Mutating a minibinder against FeoA

The target was the Fe2+ transport system protein FeoA from Alphaproteobacteria.

Target sequence: MCAVSLDEAPDGALGVRAIEAPPEEQLRLSDLGLHVGCRLRVVQRSGAGLLVSINEDARLTLDLDTARRVKVRLLEPAMPALTLSDLVPGDRARILGLGRGAAGYRQRLMSMGLTPGVEFAITRVAPLGDPVEISLRGFAMSLRKAEAALLSVEKLQ

Starting binder: SDEYVSEKDAIEYVKELIKKYDKDVDFPVIISKKKKKKEAKKFIEEMFKLFLEDGGSKKFVFVLLTN

Modelled complex:
């Protein structure tokens, strides 16, 4: 029975087992989707706090004091990151965000319209995986393999 | 007190950052009354930077300040 504090939790799908906070604070957190029984993932960590996703959708930031009060258990280990470069022609997907190592390219990718929540389709992939052609908001564009690898995505069904 | 951040103060800090970076975002904020303004401001600034790196327009910045 190993529930751990959210600030020390492993990567992957986490289930909230307890929130060690006064009832009023628990109700306020519940209004944002953070309650016992919900699922979350740590999207990014810093010295000041955590960025988490709730139920694969909402993004919340928590300070470390709050994160320590949230007790979680690992439900599913982190899957290898799915990036745009992993997709094949005919795949449809949604941008989740920037992958590991992407901080320096953020402004460029955002200026191209490749922001979280945007849906796109893979139209063509050159023989060596470079470039990758996609359709986004009615526009065709090409990405270098290195750029495509920086974008975390989820496939649409 | 003036030493501790209010929810209104925290919202104003976020609004200043939104205006500074010309960003249209939705940032719900939850505050306990026992967090000092300097600590709250530091948290908000650091989390806002994480939000900018994430690139999403649907980001929620939520500040739970407890003692």
């Amino acid at each position: 029975m190993c529930a751990v504090s959210l600030d020390e939790a492993p990567d992957g799908a986490l289930g909230v087992r307890a929130i060690e906070a006064p009832p009023e604070e628990q109700l306020r957190l519940s209004d944002l989707g953070l309650h016992v029984g919900c699922r979350l993932r740590v999207v990014q960590r810093s010295g000041a706090g955590l960025l988490v996703s709730i139920n694969e959708d909402a993004r919340l930031t928590l300070d470390l004091d709050t994160a320590r009060r949230v007790k979680v258990r690992l439900l599913e280990p982190a899957m290898p990151a799915l990036t745009l470069s992993d997709l094949v022609p005919g795949d449809r997907a949604r941008i989740l965000g920037l992958g590991r190592g992407a901080a320096g390219y953020r402004q460029r990718l955002m200026s191209m319209g490749l922001t979280p929540g945007v849906e796109f389709a893979i139209t063509r992939v050159a023989p060596l995986g470079d470039p990758v052609e996609i359709s986004l908001r009615g526009f065709a564009m090409s990405l270098r393999k290195a750029e495509a690898a920086l974008l975390s995505v989820e496939k649409l069904q | 007190s003036d030493e501790y951040v209010s929810e209104k103060d925290a919202i104003e800090y976020v609004k200043e950052l939104i205006k500074k970076y010309d960003k249209d975002v939705d940032f719900p904020v939850i505050i306990s009354k026992k967090k000092k303004k300097k600590e709250a401001k530091k948290f908000i600034e650091e989390m806002f930077k994480l939000f900018l790196e994430d690139g999403g327009s649907k980001k929620f910045v939520f500040v739970l300040l407890t003692n």

All structures and changes in binding described here were computed, not measured.

1. F62K, in the binder's second strand, left predicted binding about the same. The phenylalanine had rested against target L32 and L60, with its backbone hydrogen-bonded to target T61. Lysine kept only the L32 contact, but the pose shifted and the binder's first strand paired with target T61, which may have compensated. The starting sequence remained the working design.

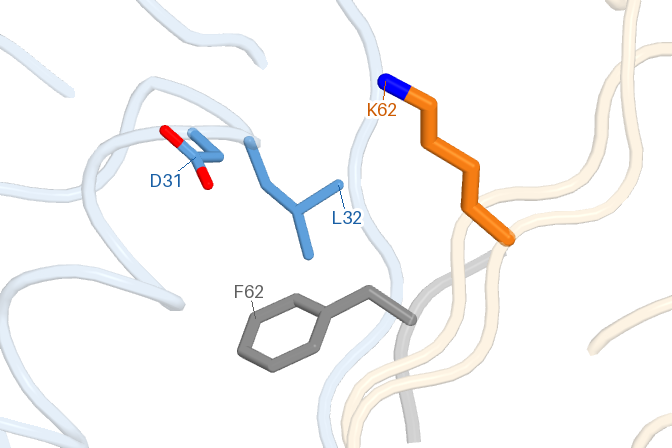
F62K near target D31 and L32, with the old binder laid onto the new pose, the old side chain gray, the new one orange and target residues blue. The close-ups each come from a single predicted structure, whose polar contacts are dashed; some don't hold up in repeat predictions, and the text doesn't count them.

2. P28E/E53K/T66S outperformed the start in silico and became the working design. In the binder's tail, S66 hydrogen-bonded to target E25 and, through its backbone, R69, both of which threonine had only grazed. First-strand E28 touched target L32 as proline had, while second-helix K53 stayed peripheral. The pose shifted, letting binder S32 hydrogen-bond to target E25 and binder K33 form a salt bridge with target D63. No single mutation can be credited.

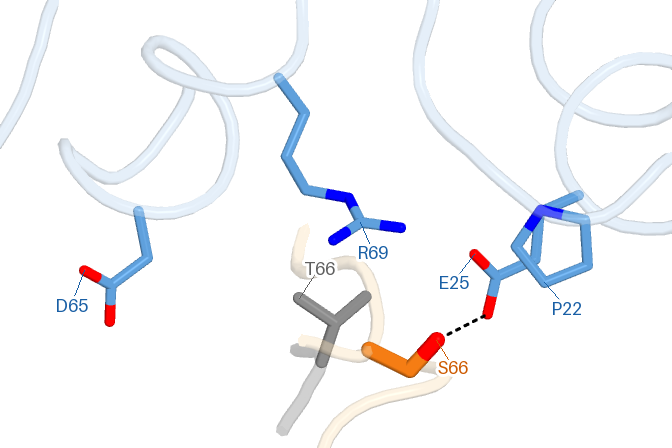
T66S with target P22, E25, D65 and R69.

3. F62K, now on the new background, sharply reduced predicted binding. The variant could not be placed reliably on the target. In the shifted pose F62 had only brushed target T61, so direct contacts do not explain the drop. The ring may have supported the binder's own fold, and the same mutation can evidently fare differently once its surroundings change.

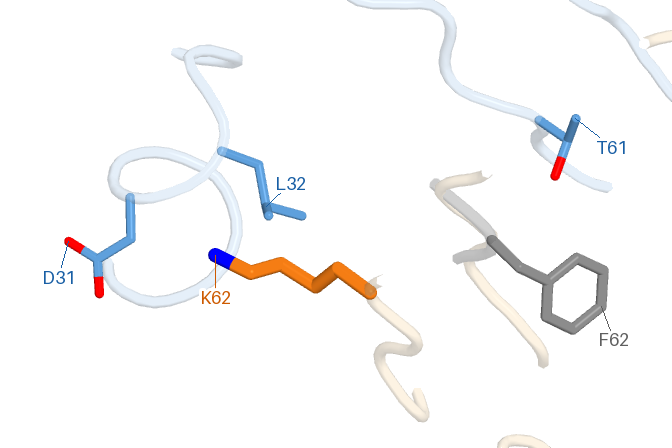
F62K laid onto the earlier design's pose, near target D31, L32 and T61.

4. With L65G, just past the binder's second strand, the modelled interface deteriorated. Leucine had lain against target L29 and T66. Glycine kept the backbone hydrogen bond to T66 and added one to target D63, but had no side chain to cover that surface. Binder K33 also lost its salt bridges to target D63 and D65. Lost nonpolar contact and a floppier backbone plausibly outweighed the gains.

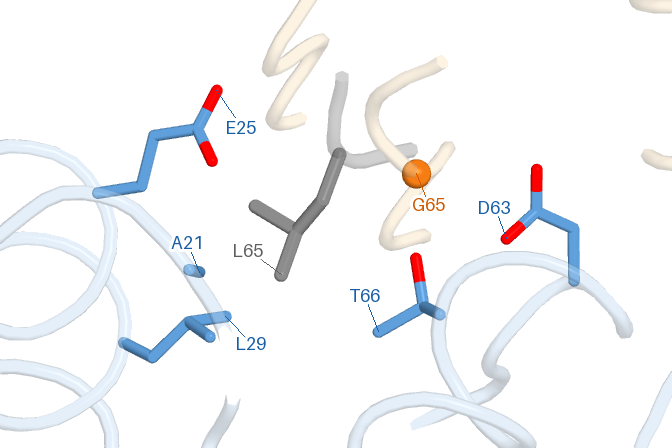
L65G with target A21, E25, L29, D63 and T66.

5. D2N/K58A/L64N underperformed the working design in silico. Binder position 2, near the N-terminus, had no steady target contact either way. In the loop before the second strand, K58 had leaned on target D57 and R59, which alanine hardly reached. Within that strand, asparagine loosened the contact L64 had made with target D63. Binder K59 also lost its backbone pairing with target R59, so both ends of the strand seem to have slackened.

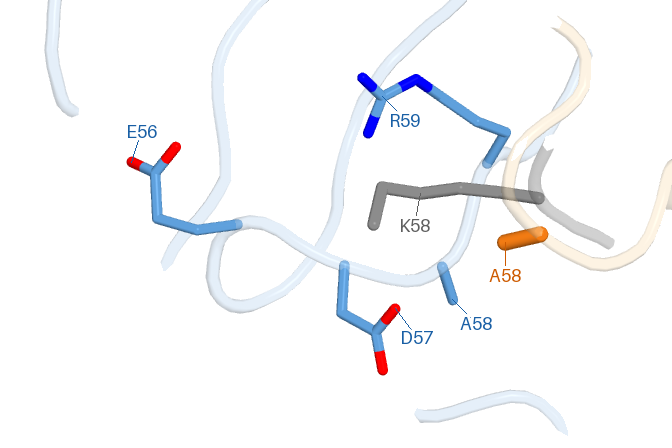
K58A with target E56, D57, A58 and R59.

6. E46K/M47V/K59L greatly reduced predicted binding, leaving no dependable bound model. In the binder's second helix, E46 had only skimmed target A48, whereas M47 had reached G49, L50 and T61. Second-strand K59 had paired with target R59 through its backbone. Valine is shorter than methionine and less suited to a helix, making it a reasonable suspect, although it was not tested alone.

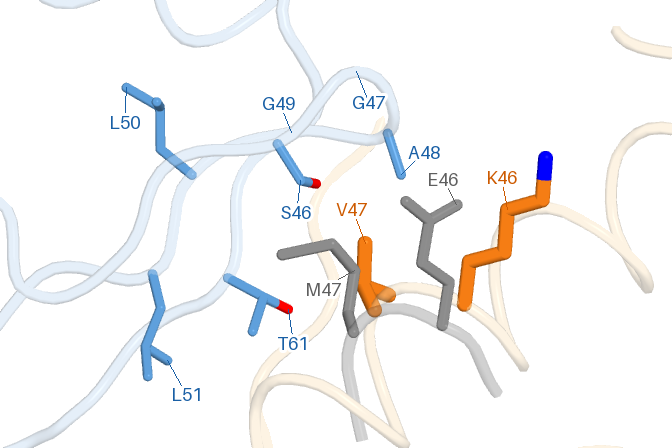
M47V and E46K with target S46, G47, A48, G49, L50, L51 and T61.

7. L50F, in the binder's second helix, was expected to reduce affinity. Leucine had contacted target Q44, and the larger ring extended to R45 and S46. Meanwhile, binder K58 came away from target D57 and R59, and binder K59 lost its backbone pairing with R59. The extra bulk may have gained local contact at the cost of seating the strand.

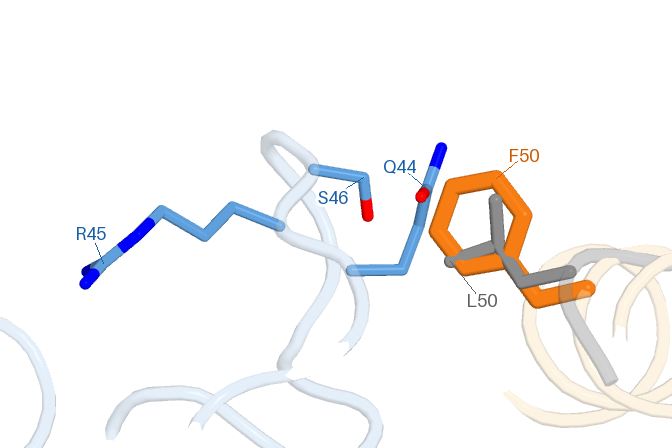
L50F with target Q44, R45 and S46.

8. E28M/D54Q/K58D fell far short of the working design in silico. First-strand M28 still touched target L32. Second-helix D54 had formed a salt bridge with target R59, which neutral glutamine gave up while hydrogen-bonding to Q44. Loop residue D58 left target D57 and R59 for a salt bridge with R106. Binder V63 also lost its backbone pairing with target T61, suggesting that the new polar contacts were poor replacements for the original arrangement.

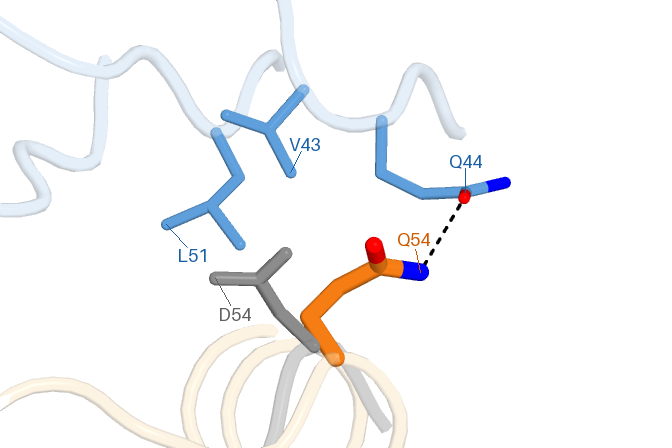
D54Q with target V43, Q44 and L51, the old binder laid onto the new pose.

9. F62E lowered predicted binding. Glutamate at this second-strand position engaged target T61 more than phenylalanine had, adding a hydrogen bond. However, binder M47 lost contact with target L50, and binder F51 with target R59. Together with design 3, this suggests that in this pose the ring helped organize the binder in a way that neither charged residue could.

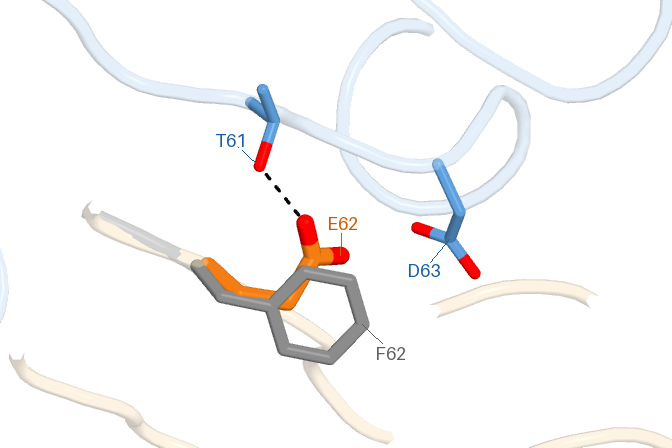
F62E with target T61 and D63.

10. Under L50M/D54E/F60E, the modelled interface deteriorated severely, and no credible complex emerged. On the binder's second helix, L50 had touched target Q44, while D54 had lain against V43 and L51 and bridged to R59. Second-strand F60 had rested on target T61. Swapping that ring for a charge was the most drastic change chemically, but the three effects cannot be separated.

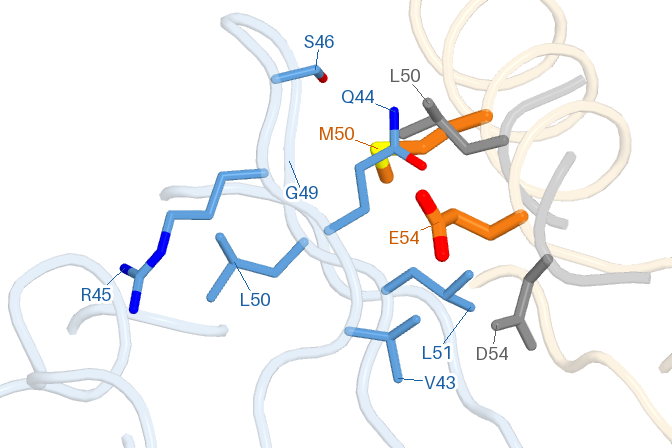
D54E and L50M with target V43, Q44, R45, S46, G49, L50 and L51.

11. S32Q, in the loop after the binder's first strand, underperformed in silico. Serine had hydrogen-bonded to target E25, whereas the longer glutamine made only glancing contact with E25 and R28. Salt bridges also disappeared, from binder E7 to target R28 and from binder K33 to target D63 and D65. A short hydroxyl side chain probably suited this spot and helped position the neighboring lysine.

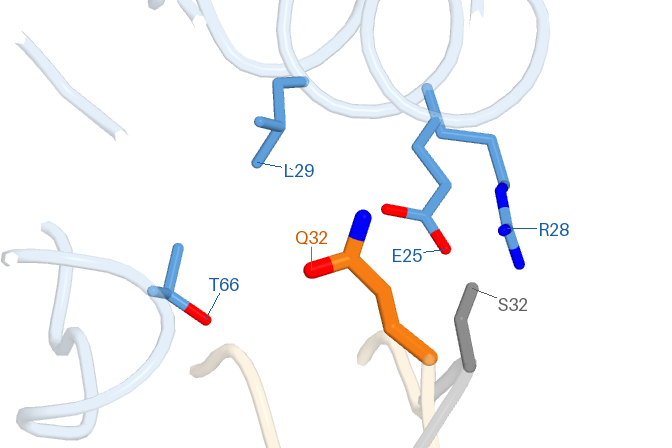
S32Q with target E25, R28, L29 and T66.

12. V61L greatly improved predicted binding and was carried forward as the working design. Valine, in the binder's second strand, had touched target L60 while its backbone paired with R59 and T61. Leucine preserved all of this and extended its contact to target A58 and R59. Binder S57 also settled against target R59, although binder K58 moved off it. The longer side chain likely filled available space without disturbing the strand pairing.

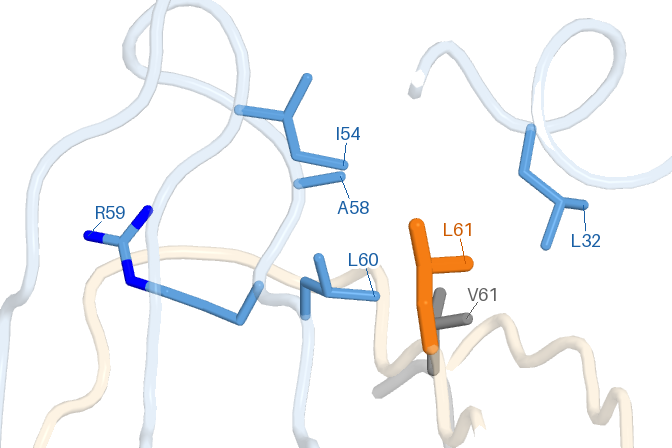
V61L with target L32, I54, A58, R59 and L60.

13. L64I was expected to reduce affinity substantially. Both isomers contacted target D63 from the end of the binder's second strand, and the only notable loss was the salt bridge from binder K33 to D63. Isoleucine branches closer to the backbone and may have fitted less comfortably, but the contacts do not account for so large a drop.

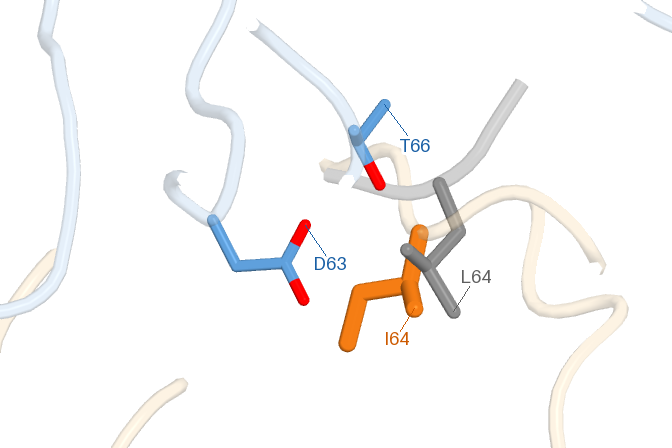
L64I with target D63 and T66.

14. K59M/L64H/L65K, along the binder's second strand and tail, underperformed by a wide margin in silico. The pose shifted, and M59 touched target T61, giving up the lysine's salt bridge to D57 and backbone pairing with R59. H64 moved from target D63 to hydrogen-bond with E25 and T66. K65 lost the leucine's hold on target T66 and scarcely reached D63. The new hydrogen bonds apparently could not make up for a displaced strand.

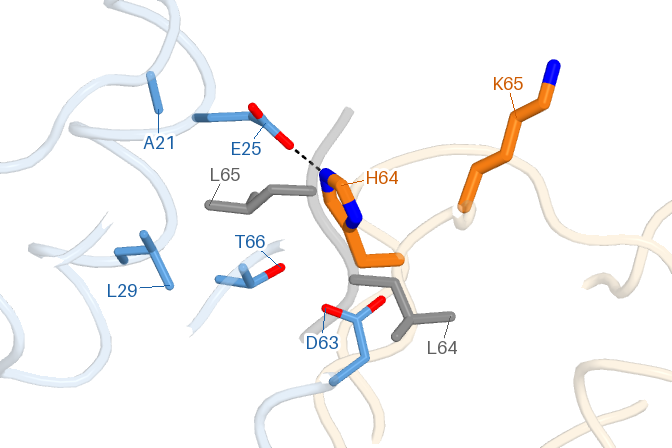
L64H and L65K with target A21, E25, L29, D63 and T66.

15. F62K/V63M/L64N reduced predicted binding. The pose shifted, and the binder's second strand appeared to slide by one residue. K62, where phenylalanine had made little contact, now met target L32 and L60 and paired with R59 and T61. M63 touched only target T61, while N64 left D63 for L29, L32 and L62, roughly taking over from V63. Polar side chains thus faced the target's leucines, probably a poorer match despite the backbone pairing.

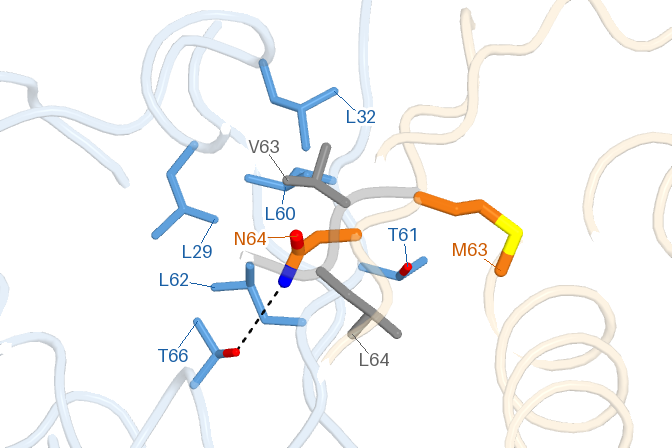
L64N and V63M with target L29, L32, L60, T61, L62 and T66, the old binder laid onto the new pose.

16. The modelled interface deteriorated with M47Q/G56D/N67D. Second-helix Q47 lost methionine's contact with target G49 but hydrogen-bonded to T61 and the L50 backbone. Loop residue D56 formed salt bridges with target R59 and R106, where glycine had hardly made contact. The binder's last residue stayed marginal to target R69. Binder D54 and L61 loosened their contacts with target R59 and T61, respectively. The added polar bonds may not have repaid these losses and the cost of shedding water.

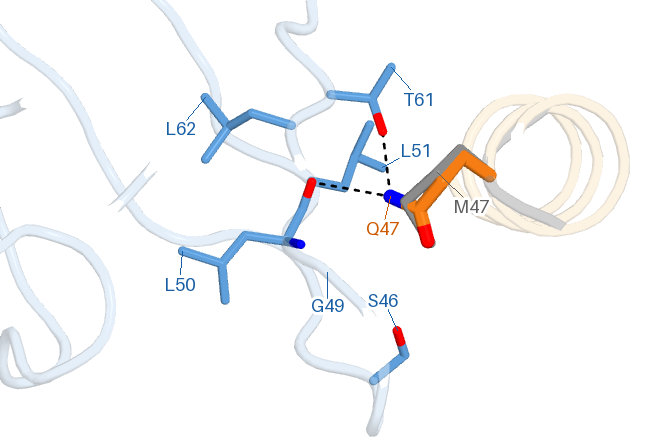
M47Q with target S46, G49, L50, L51, T61 and L62.

17. V63N, in the binder's second strand, was expected to weaken affinity greatly. Valine had nestled against target L29, L60 and L62 while pairing with T61. Asparagine kept a backbone hydrogen bond to T61 but traded those leucines for L32 alone, and binder I30 lost contact with target L29. A polar amide is a poor match for such a nonpolar patch, which likely explains the drop.

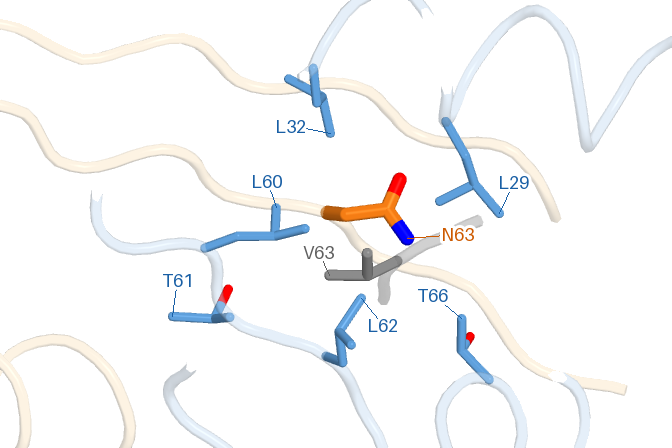
V63N with target L29, L32, L60, T61, L62 and T66.

The best overall was design 12, carrying P28E/E53K/V61L/T66S. It far outperformed the start in silico, and its interface was modelled with confidence.

Final binder: SDEYVSEKDAIEYVKELIKKYDKDVDFEVIISKKKKKKEAKKFIEEMFKLFLKDGGSKKFLFVLLSN

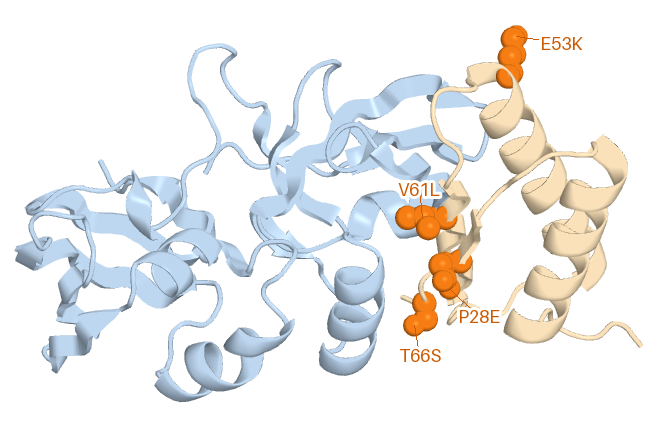
The final complex, with the target pale blue, the binder pale orange and side chains that differ from the start as orange spheres.

Against this target, the predictions favor a binder strand whose backbone pairs with target R59 and T61, through binder positions 59, 61 and 63. Its nonpolar side chains should cover the adjoining leucines, target L29, L32, L60 and L62. Single mutations supported leucine over valine at binder 61, valine over asparagine at 63, and keeping leucine at 64 and 65. Binder I30 added cover from the first strand, and F62 was worth keeping in this pose despite little direct contact.

Around that core, the models favor a small hydrogen-bonding residue at binder 32 for target E25, and leucine rather than phenylalanine at binder 50. They also retained binder F43 and M47 near target G49, and complementary charges: binder K33 with target D63 and D65, binder D54 with target R59, binder K59 with target D57, and binder E7 with target R28. These were not tested one at a time. The predictions argue against polar residues facing the leucines, and against added bulk, hydrogen bonds or salt bridges that come at the expense of strand pairing.